Scientist: The patch of the target that this binder covers is mostly helical, and it mixes leucines, a tyrosine and a phenylalanine with aspartates and arginines. The target is a DUF4242 domain-containing protein from Gulbenkiania, possibly just one domain of it, and the binder is a nanobody.
Target sequence: MPLTLYVYFKLDETEPALIGSLADLTVAMQEDLAGSATCTRQALLRRRDDALTWMEIYEGIVDAEQFRSVLAEARSRYGLDRFGLIRHEEWFQPL
Starting nanobody: QVQLQESGGGLVQAGGSLRLSCAASGNIDSNDLRGWYRQAPGKEREFVAAITSDGKPVYADSVKGRFTISRDNAKNTVYLQMNSLKPEDTAVYYCASGPVKYWGQGTQVTVSS

This is the structural model for those sequences.
């Protein structure tokens, strides 16, 4: 059964250059992950009523432990662990 | 402590090219992401490009296809090749290491029509 991972966090800072680079770097990392076939769909979203709350979505995950490791390594390569974000992860499966 | 020094800015006509360099000194993290930001007069600083330690580039939409970022890890140097320059590219260009930690002093790029 394929798994879905939701990752959400709140931004503490509103500097546009850093927010813009965070978005571009996250999307680039997500495209890299899609090329490795460790997930089948990925997206980066912003909460409609709070522009400082973002969500990453990863679908079609077969091996949660493998994906968690791949994602952590990819975040490190793209500098995404340097933004000081507190990311909350929630795993879902089909009913 | 990392110090960053930009060079290669200047005045160029629209459609022209410039190559910026950013040399780093000090101890650099093996996973160090290097990047370029720019700030035009009266505007907020904006992201231009970044490159991972293993050479994967990331570009802002406004520069895709025109700018190329590269790195020479032996020289601790990152380059930004800027082609097909437009007046809207006029700005002070800053290099960065670990996108939220270290910044250079900036180099002026002026594109005249």
């Amino acid at each position: 059964m394929p798994l879905t991972l939701y990752v959400y966090f709140k931004l503490d800072e509103t500097e546009p250059a850093l927010i813009g680079s965070l978005a571009d770097l996250t999307v680039a990392m997500q495209e890299d992950l899609a090329g490795s076939a460790t997930c089948t769909r990925q997206a980066l979203l912003r909460r409609r009523d709070d522009a400082l709350t973002w969500m990453e979505i990863y679908e079609g995950i077969v091996d949660a432990e493998q994906f968690r490791s791949v994602l952590a390594e990819a975040r490190s390569r793209y500098g995404l662990d340097r933004f000081g974000l507190i990311r909350h992860e929630e795993w879902f499966q089909p009913l | 402590q990392v110090q960053l020094q930009e060079s290669g800015g200047g005045l160029v006509q629209a459609g022209g090219s410039l190559r910026l360099s950013c040399a780093a000194s000090g101890n650099i993290d093996s996973n160090d992401l290097r990047g370029w930001y720019r700030q035009a007069p009266g505007k907020e600083r904006e992201f231009v490009a970044a490159i991972t330690s293993d050479g994967k580039p990331v570009y802002a939409d406004s520069v895709k296809g025109r700018f190329t970022i590269s790195r020479d890890n032996a020289k601790n140097t990152v380059y930004l090749q800027m082609n097909s320059l437009k007046p809207e590219d006029t700005a002070v260009y800053y290099c960065a290491s670990g996108p939220v930690k270290y910044w250079g002093q900036g180099t002026q790029v002026t594109v005249s029509s």
Where does the nanobody sit at the outset?

Colleague: Residues are numbered sequentially along each chain, not by an antibody scheme. On the target, one helical stretch offers Ala17, Leu18, Ser21, Asp24, Leu25, Ala28 and Asp32, and a second region offers Ser76, Arg77, Tyr78, Arg82 and Phe83. In the nanobody's CDR1, Asp29 pairs with target Arg82, Asn31 hydrogen-bonds to Ser76, and Leu33 lies against Leu25 and Tyr78. In CDR2, Lys56 forms a salt bridge with target Asp32, though Arg77 is an unwelcome like charge nearby, and Val58 sits among Asp24, Leu25, Ala28 and Tyr78. CDR3 puts Pro99 and Val100 on Phe83. Framework residues, notably Tyr37 and Phe47, cover Ala17, Ser21 and Asp24. All of this, and every outcome we discuss, comes from computed models and their interface scores; nothing has been measured at the bench.

Scientist: Start in CDR3, with Pro99Gly/Val100Gly. Does the edit improve complementarity at the interface with the target?

Colleague: Yes, predicted binding improves, so both glycines carry forward into the baseline. Pro99 and Val100 give up their contacts with Phe83, and Val100 also leaves Leu18. Asp29 loses its salt bridge with Arg82. In return, the nanobody's Tyr37 reaches Leu18 and its Lys101 lies against Arg82. That exchange doesn't obviously explain a gain, and the two glycines can't be credited separately.

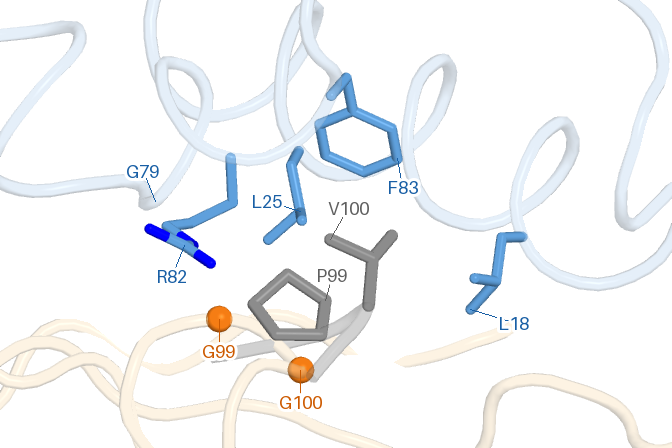
Close-up of Pro99Gly/Val100Gly, with the old side chains gray, the new ones orange and target residues Leu18, Leu25, Gly79, Arg82 and Phe83 blue. Dashes in these pictures mark polar contacts in a single prediction; the text follows the consensus of the predictions, so the two can differ.

Scientist: Next, Asp54Asn/Lys56Gly in CDR2 with Gly100Leu in CDR3. Estimate whether this improves, impairs or maintains binding.

Colleague: It likely impairs binding, by a large margin in the predictions, so the baseline stands. There, Lys56 pairs with target Asp32, Asp54 only grazes Arg77, and Gly100 has no lasting contact. The variant can't be placed reliably on the target, so its new contacts are unknown. Glycine has no charge to offer Asp32, which may contribute, but three edits arrive together.

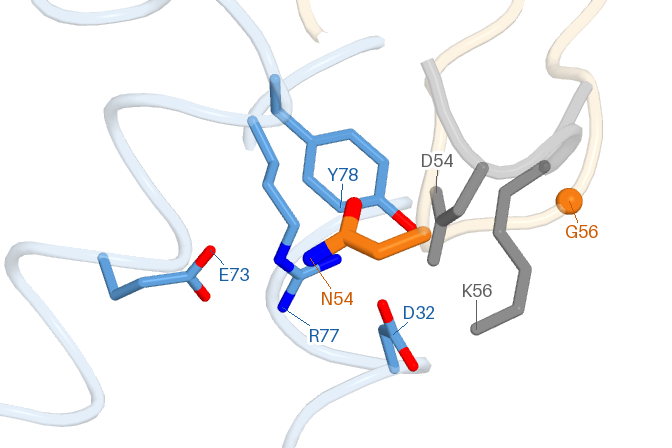
Close-up of Lys56Gly and Asp54Asn, laid onto the earlier design's pose, with target residues Asp32, Glu73, Arg77 and Tyr78.

Scientist: What verdict would you give Leu33Ala/Lys56Val/Gly100Phe, which touches all three CDRs?

Colleague: Unfavourable; predicted binding goes down, and far down. In the baseline, Leu33 covers Leu25, Tyr78 and Gly79, while Lys56 holds Asp32. The model gives no trustworthy position for the variant. Alanine offers less surface than leucine, and valine can't replace lysine's charge; either could matter, and the phenylalanine can't be ruled out. The baseline is unchanged.

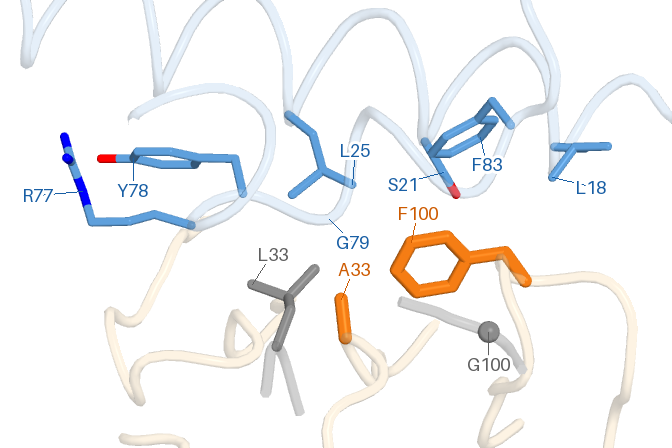
Close-up of Leu33Ala and Gly100Phe, with target residues Leu18, Ser21, Leu25, Arg77, Tyr78, Gly79 and Phe83.

Scientist: Would you expect Leu33Phe/Gly98Pro/Gly99Arg to loosen this binder's hold on the target?

Colleague: Yes, it is predicted to loosen it severely, and none of the three edits is kept. Leu33 has its contacts with Leu25, Tyr78 and Gly79, whereas Gly98 and Gly99 merely brush Arg82. The variant's binding mode is too uncertain to read. One plausible problem is charge, since Arg99 would arrive near the target's own Arg82, but the trial doesn't separate that from the other two edits.

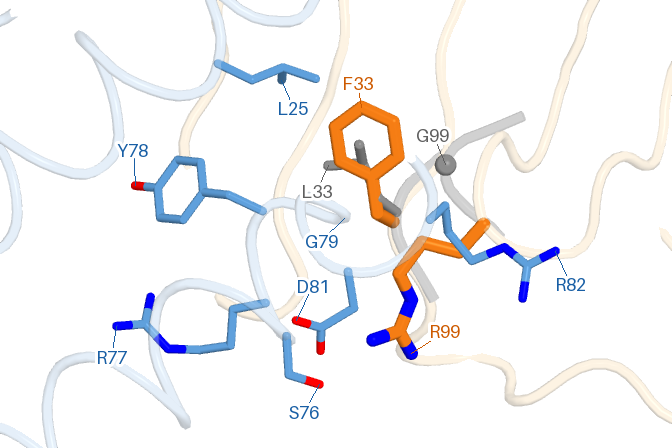
Close-up of Leu33Phe and Gly99Arg, laid onto the earlier design's pose, with target residues Leu25, Ser76, Arg77, Tyr78, Gly79, Asp81 and Arg82.

Scientist: Now Asn31Tyr in CDR1 with Thr52Tyr/Lys56Gly in CDR2. Does that improve complementarity with the target?

Colleague: No, binding is expected to worsen greatly, and the baseline holds. Asn31 hydrogen-bonds to Ser76 and lies along Arg77, Thr52 touches Tyr78, and Lys56 pairs with Asp32. With the edits, the model no longer settles on a dependable arrangement. Two bulky tyrosines may be hard to fit where smaller side chains sat, though the lost lysine is an equally open explanation.

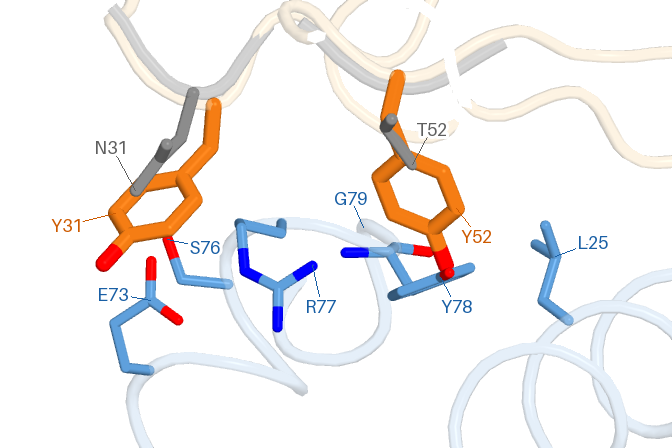
Close-up of Thr52Tyr and Asn31Tyr, laid onto the earlier design's pose, with target residues Leu25, Glu73, Ser76, Arg77, Tyr78 and Gly79.

Scientist: Estimate whether Asn31Val/Val58Thr improves, impairs or maintains binding.

Colleague: It likely impairs it, again with a large predicted drop, so neither edit is adopted. Asn31 has the hydrogen bond to Ser76, and Val58 nestles among Asp24, Leu25, Ala28 and Tyr78. The variant's pose is unreliable, so the replacement contacts can't be named. The edits seem to swap polarity the wrong way round: valine's side chain can't hydrogen-bond to Ser76, and threonine is more polar than valine beside Leu25 and Ala28. Which one costs more is unresolved.

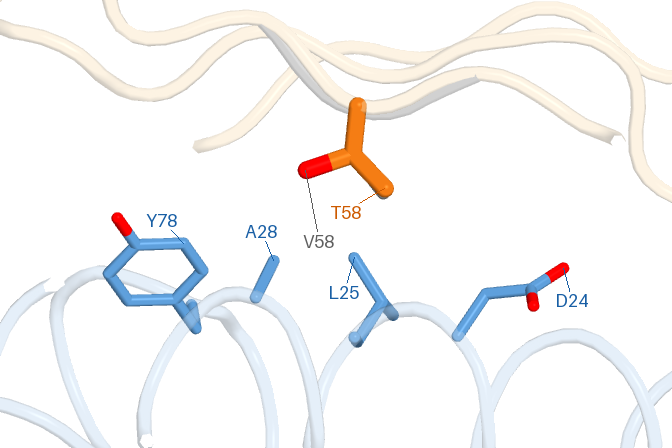
Close-up of Val58Thr, laid onto the earlier design's pose, with target residues Asp24, Leu25, Ala28 and Tyr78.

Scientist: What verdict would you give Leu33Val, a single edit in CDR1?

Colleague: Favourable; predicted binding goes up, and Val33 joins the two glycines in the baseline. Valine keeps the contacts with Tyr78 and Gly79 but gives up Leu25. Elsewhere, Asp29 regains its salt bridge with Arg82, Asn31 touches Ser76, and Phe47 reaches Gly20. Val58 leaves Tyr78, and Lys101 leaves Arg82. The recovered charge pair may help outweigh what the shorter side chain loses.

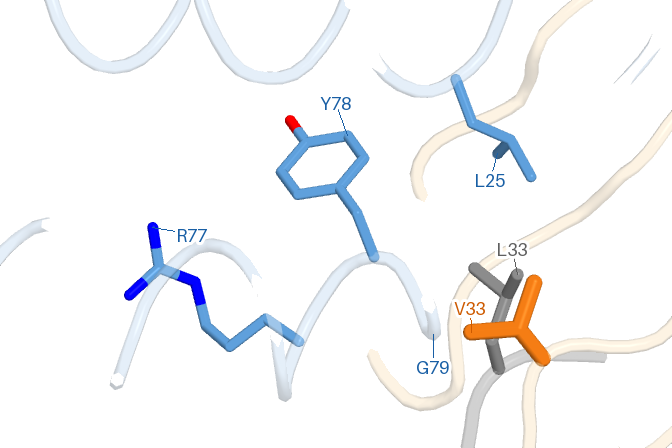
Close-up of Leu33Val, with target residues Leu25, Arg77, Tyr78 and Gly79.

Scientist: Would Asp29Ser/Val33Leu/Lys56Val loosen the hold on the target?

Colleague: Yes, the hold is predicted to loosen dramatically, and the baseline stays put. Asp29 pairs with Arg82, Val33 covers Tyr78 and Gly79, and Lys56 pairs with Asp32 while resting on Tyr78. No believable placement emerges for the variant. Serine and valine are both uncharged, so two charge pairs lose a partner, a likely contributor. Returning leucine to position 33 is mixed in with that.

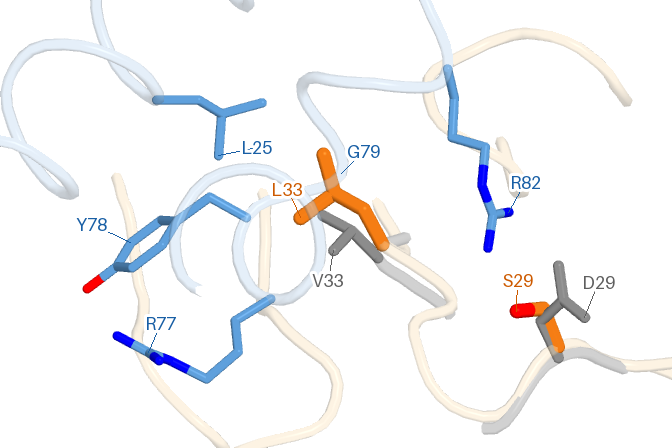
Close-up of Val33Leu and Asp29Ser, laid onto the earlier design's pose, with target residues Leu25, Arg77, Tyr78, Gly79 and Arg82.

Scientist: Then Ile28Val/Arg34Met in CDR1 with Ser53Gly in CDR2. Does this improve complementarity at the interface?

Colleague: Yes, binding is predicted to improve, and all three edits enter the baseline. Oddly, none of these positions has a lasting target contact before or after. The changes appear in their neighbours: the nanobody's Asp32 now forms a salt bridge with target Arg82, and Val33 moves from Tyr78 to Leu25, while Asn31 loses Ser76. The new charge pair may account for some of the gain, but how the edits bring it about, and which one matters, is unclear.

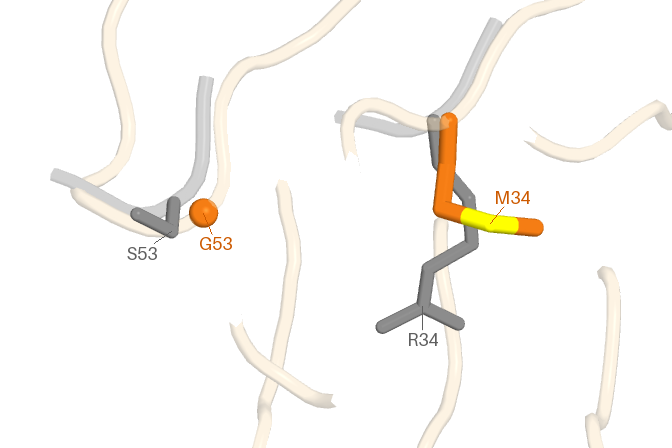
Close-up of Ser53Gly and Arg34Met, with no target residue close enough to be drawn.

Scientist: Estimate the effect of Asp32Ser, on the nanobody's own Asp32: improves, impairs or maintains?

Colleague: It likely impairs binding, with a large predicted loss, so Asp32 stays. The aspartate lies against Arg82 and forms a salt bridge with it; serine scarcely meets that arginine. Trp103 also comes away from Glu15. Serine carries no charge to pair with Arg82, and because this is a lone edit, the loss belongs to this position.

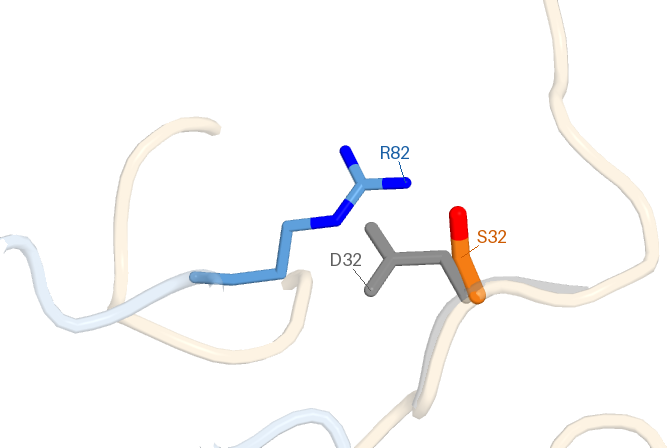
Close-up of Asp32Ser, with target residue Arg82.

Scientist: What verdict would you give Asp54Thr in CDR2?

Colleague: Unfavourable; computed binding goes down sharply, and the baseline keeps Asp54. This is harder to explain, because the aspartate makes only marginal contact with Arg77, and the variant has no pose worth interpreting. Removing a negative charge near an arginine could hurt, but so slight a contact doesn't account for so large a drop.

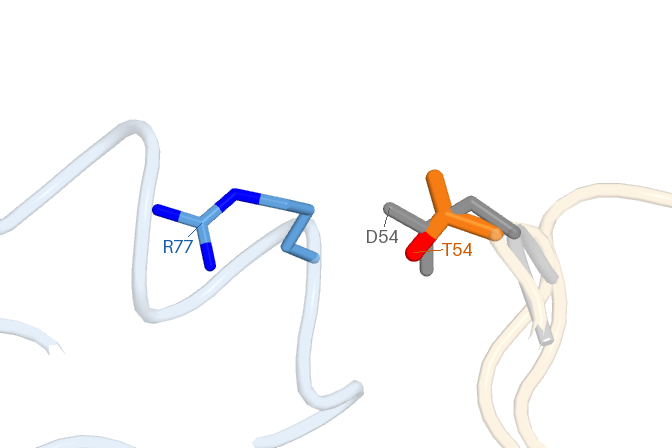
Close-up of Asp54Thr, laid onto the earlier design's pose, with target residue Arg77.

Scientist: Would Asp54Asn/Gly98Phe/Gly99Lys loosen the binder's hold?

Colleague: Yes, it is predicted to loosen it considerably, so the baseline is retained. Here the new contacts are visible. Phe98 covers Leu25, Arg82 and Phe83, and its backbone hydrogen-bonds to Arg82. Asn54 still just skims Arg77, and Lys99 finds no lasting partner. But Asp29 and Asp32 both lose their salt bridges with Arg82. Extra aromatic contact apparently doesn't repay those lost charge pairs, though the edits aren't separated.

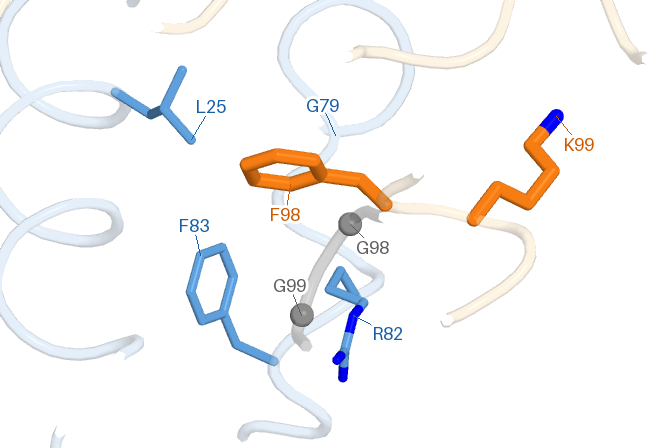
Close-up of Gly98Phe and Gly99Lys, with target residues Leu25, Gly79, Arg82 and Phe83.

Scientist: Does Gly100Arg, in CDR3, improve complementarity with the target?

Colleague: No, binding is predicted to worsen badly, and Gly100 remains. The glycine has only a faint contact with Leu18, and the model can't position the arginine variant convincingly. Arginine's much greater size may simply be hard to accommodate here. As a single edit, it does pin the loss to this position.

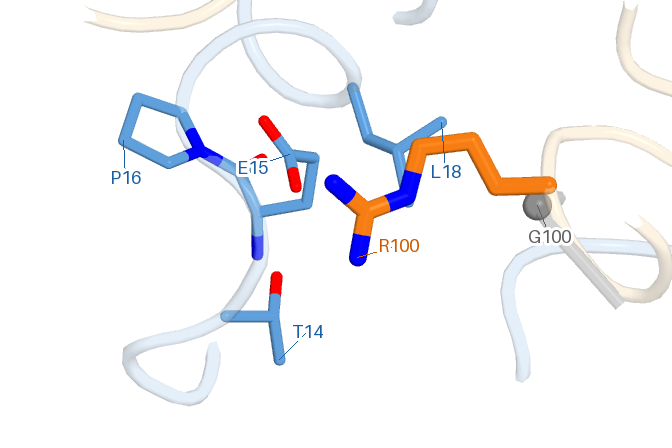
Close-up of Gly100Arg, laid onto the earlier design's pose, with target residues Thr14, Glu15, Pro16 and Leu18.

Scientist: Estimate whether Lys56Leu improves, impairs or maintains binding.

Colleague: It likely impairs it, and the predicted loss is large; lysine stays in the baseline. Lys56 pairs with target Asp32, hydrogen-bonds to Tyr78 and rests against that same tyrosine. The leucine variant has no dependable pose. Leucine could still offer greasy contact, but not a charge for Asp32, which is the likeliest cost. This time nothing else changes alongside position 56.

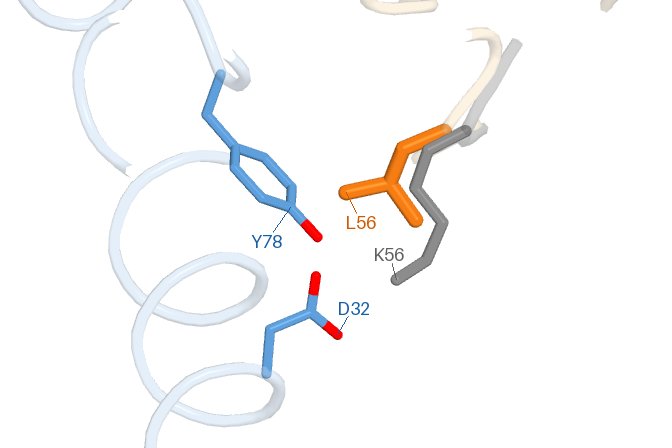
Close-up of Lys56Leu, laid onto the earlier design's pose, with target residues Asp32 and Tyr78.

Scientist: What verdict would you give Gly99Pro, which puts the original proline back?

Colleague: Unfavourable; predicted binding goes down, plainly but less than in the other losing variants. Gly99 only grazes Leu18, Arg82 and Phe83, while Pro99 makes fuller contact with Arg82 and Phe83. Val33 also regains Tyr78, but Trp103 drops Glu15. The contacts don't really explain the loss. Glycine stays at 99.

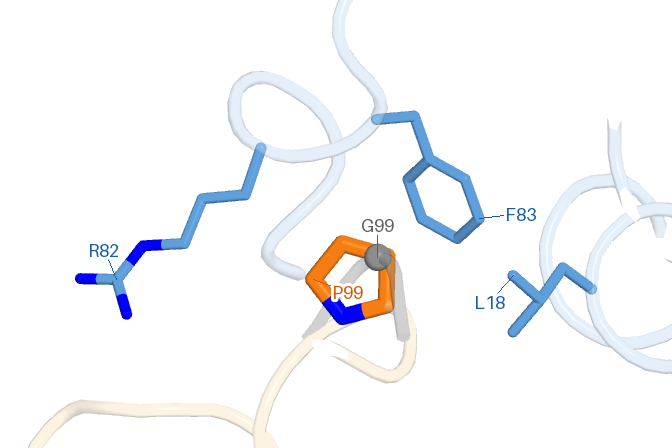
Close-up of Gly99Pro, with target residues Leu18, Arg82 and Phe83.

Scientist: Would you expect Asp54Asn/Tyr59Trp/Gly99Arg to loosen the hold?

Colleague: Yes, a severe loosening is predicted, and the baseline is kept. All three positions have only light contacts: Asp54 with Arg77, Tyr59 with Asp24, and Gly99 with Leu18, Arg82 and Phe83. The variant's pose is unresolved. Arginine near Arg82 again suggests charge repulsion, but that remains a guess among three edits.

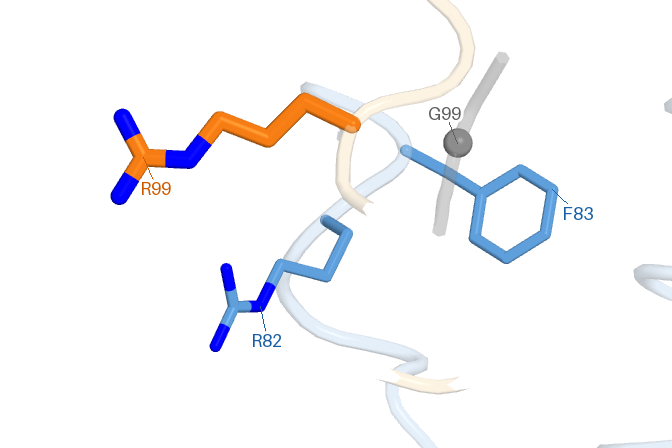
Close-up of Gly99Arg, laid onto the earlier design's pose, with target residues Arg82 and Phe83.

Scientist: And Val33Met in CDR1 with Thr52Met/Tyr59Ala in CDR2: does it improve complementarity?

Colleague: No, binding is expected to worsen substantially, and the baseline doesn't change. Val33 touches Leu25 and Gly79, Thr52 meets Tyr78, and Tyr59 lightly contacts Asp24. The model offers no firm placement for the variant. Two longer methionines may fit poorly where compact side chains sat, but losing Tyr59's ring could contribute too.

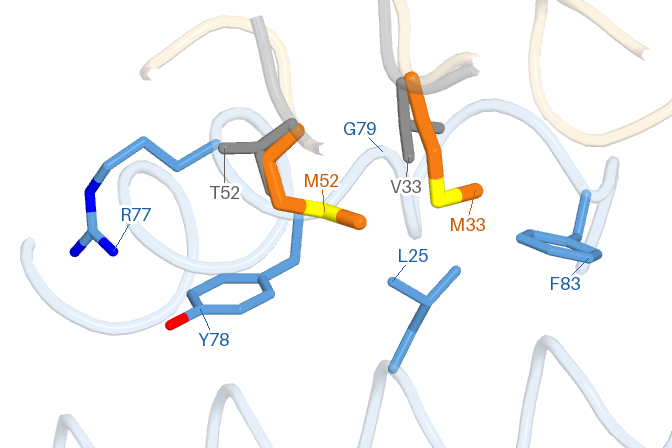
Close-up of Val33Met and Thr52Met, laid onto the earlier design's pose, with target residues Leu25, Arg77, Tyr78, Gly79 and Phe83.

Scientist: So which design comes out best overall?

Colleague: The baseline carrying Ile28Val, Leu33Val, Arg34Met, Ser53Gly, Pro99Gly and Val100Gly. It is predicted to bind far better than the start, with a confidently modelled interface, though whether it really binds is unknown.
Final nanobody: QVQLQESGGGLVQAGGSLRLSCAASGNVDSNDVMGWYRQAPGKEREFVAAITGDGKPVYADSVKGRFTISRDNAKNTVYLQMNSLKPEDTAVYYCASGGGKYWGQGTQVTVSS

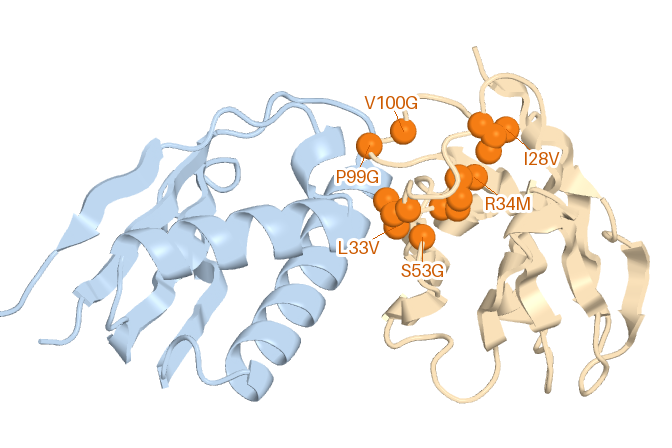
The whole final complex, with the target pale blue, the nanobody pale orange and the side chains that differ from the start shown as orange spheres.

Scientist: What does this target want from a binder, then?

Colleague: The predictions favor charge pairs at the edges of the patch. Position 56 wants lysine for target Asp32: leucine alone is costly, and glycine and valine fare badly in combinations. Position 32 wants an acid for Arg82, since serine alone costs a lot. Asp29 serves the same arginine, but its own value is less certain, because it is replaced only alongside other edits.

Between those charges, compact side chains do best. Valine beats leucine at 33 when tested alone, while alanine, phenylalanine and methionine appear only in losing combinations. Val58 suits the surface around Leu25 and Ala28, and Thr52 suits Tyr78, though neither is tested alone. The framework's Tyr37, Phe47, Arg45 and Trp103 supply much of the remaining contact and are never edited.

In CDR3, keep glycine at 99 and 100. Proline alone hurts at 99 and arginine alone hurts more at 100, so filling that space isn't a safe way to gain contact. Keep Asp54 too, even though its light contact doesn't explain why threonine is so costly. Above all, avoid trading away the partners of Asp32 and Arg82 for extra bulk.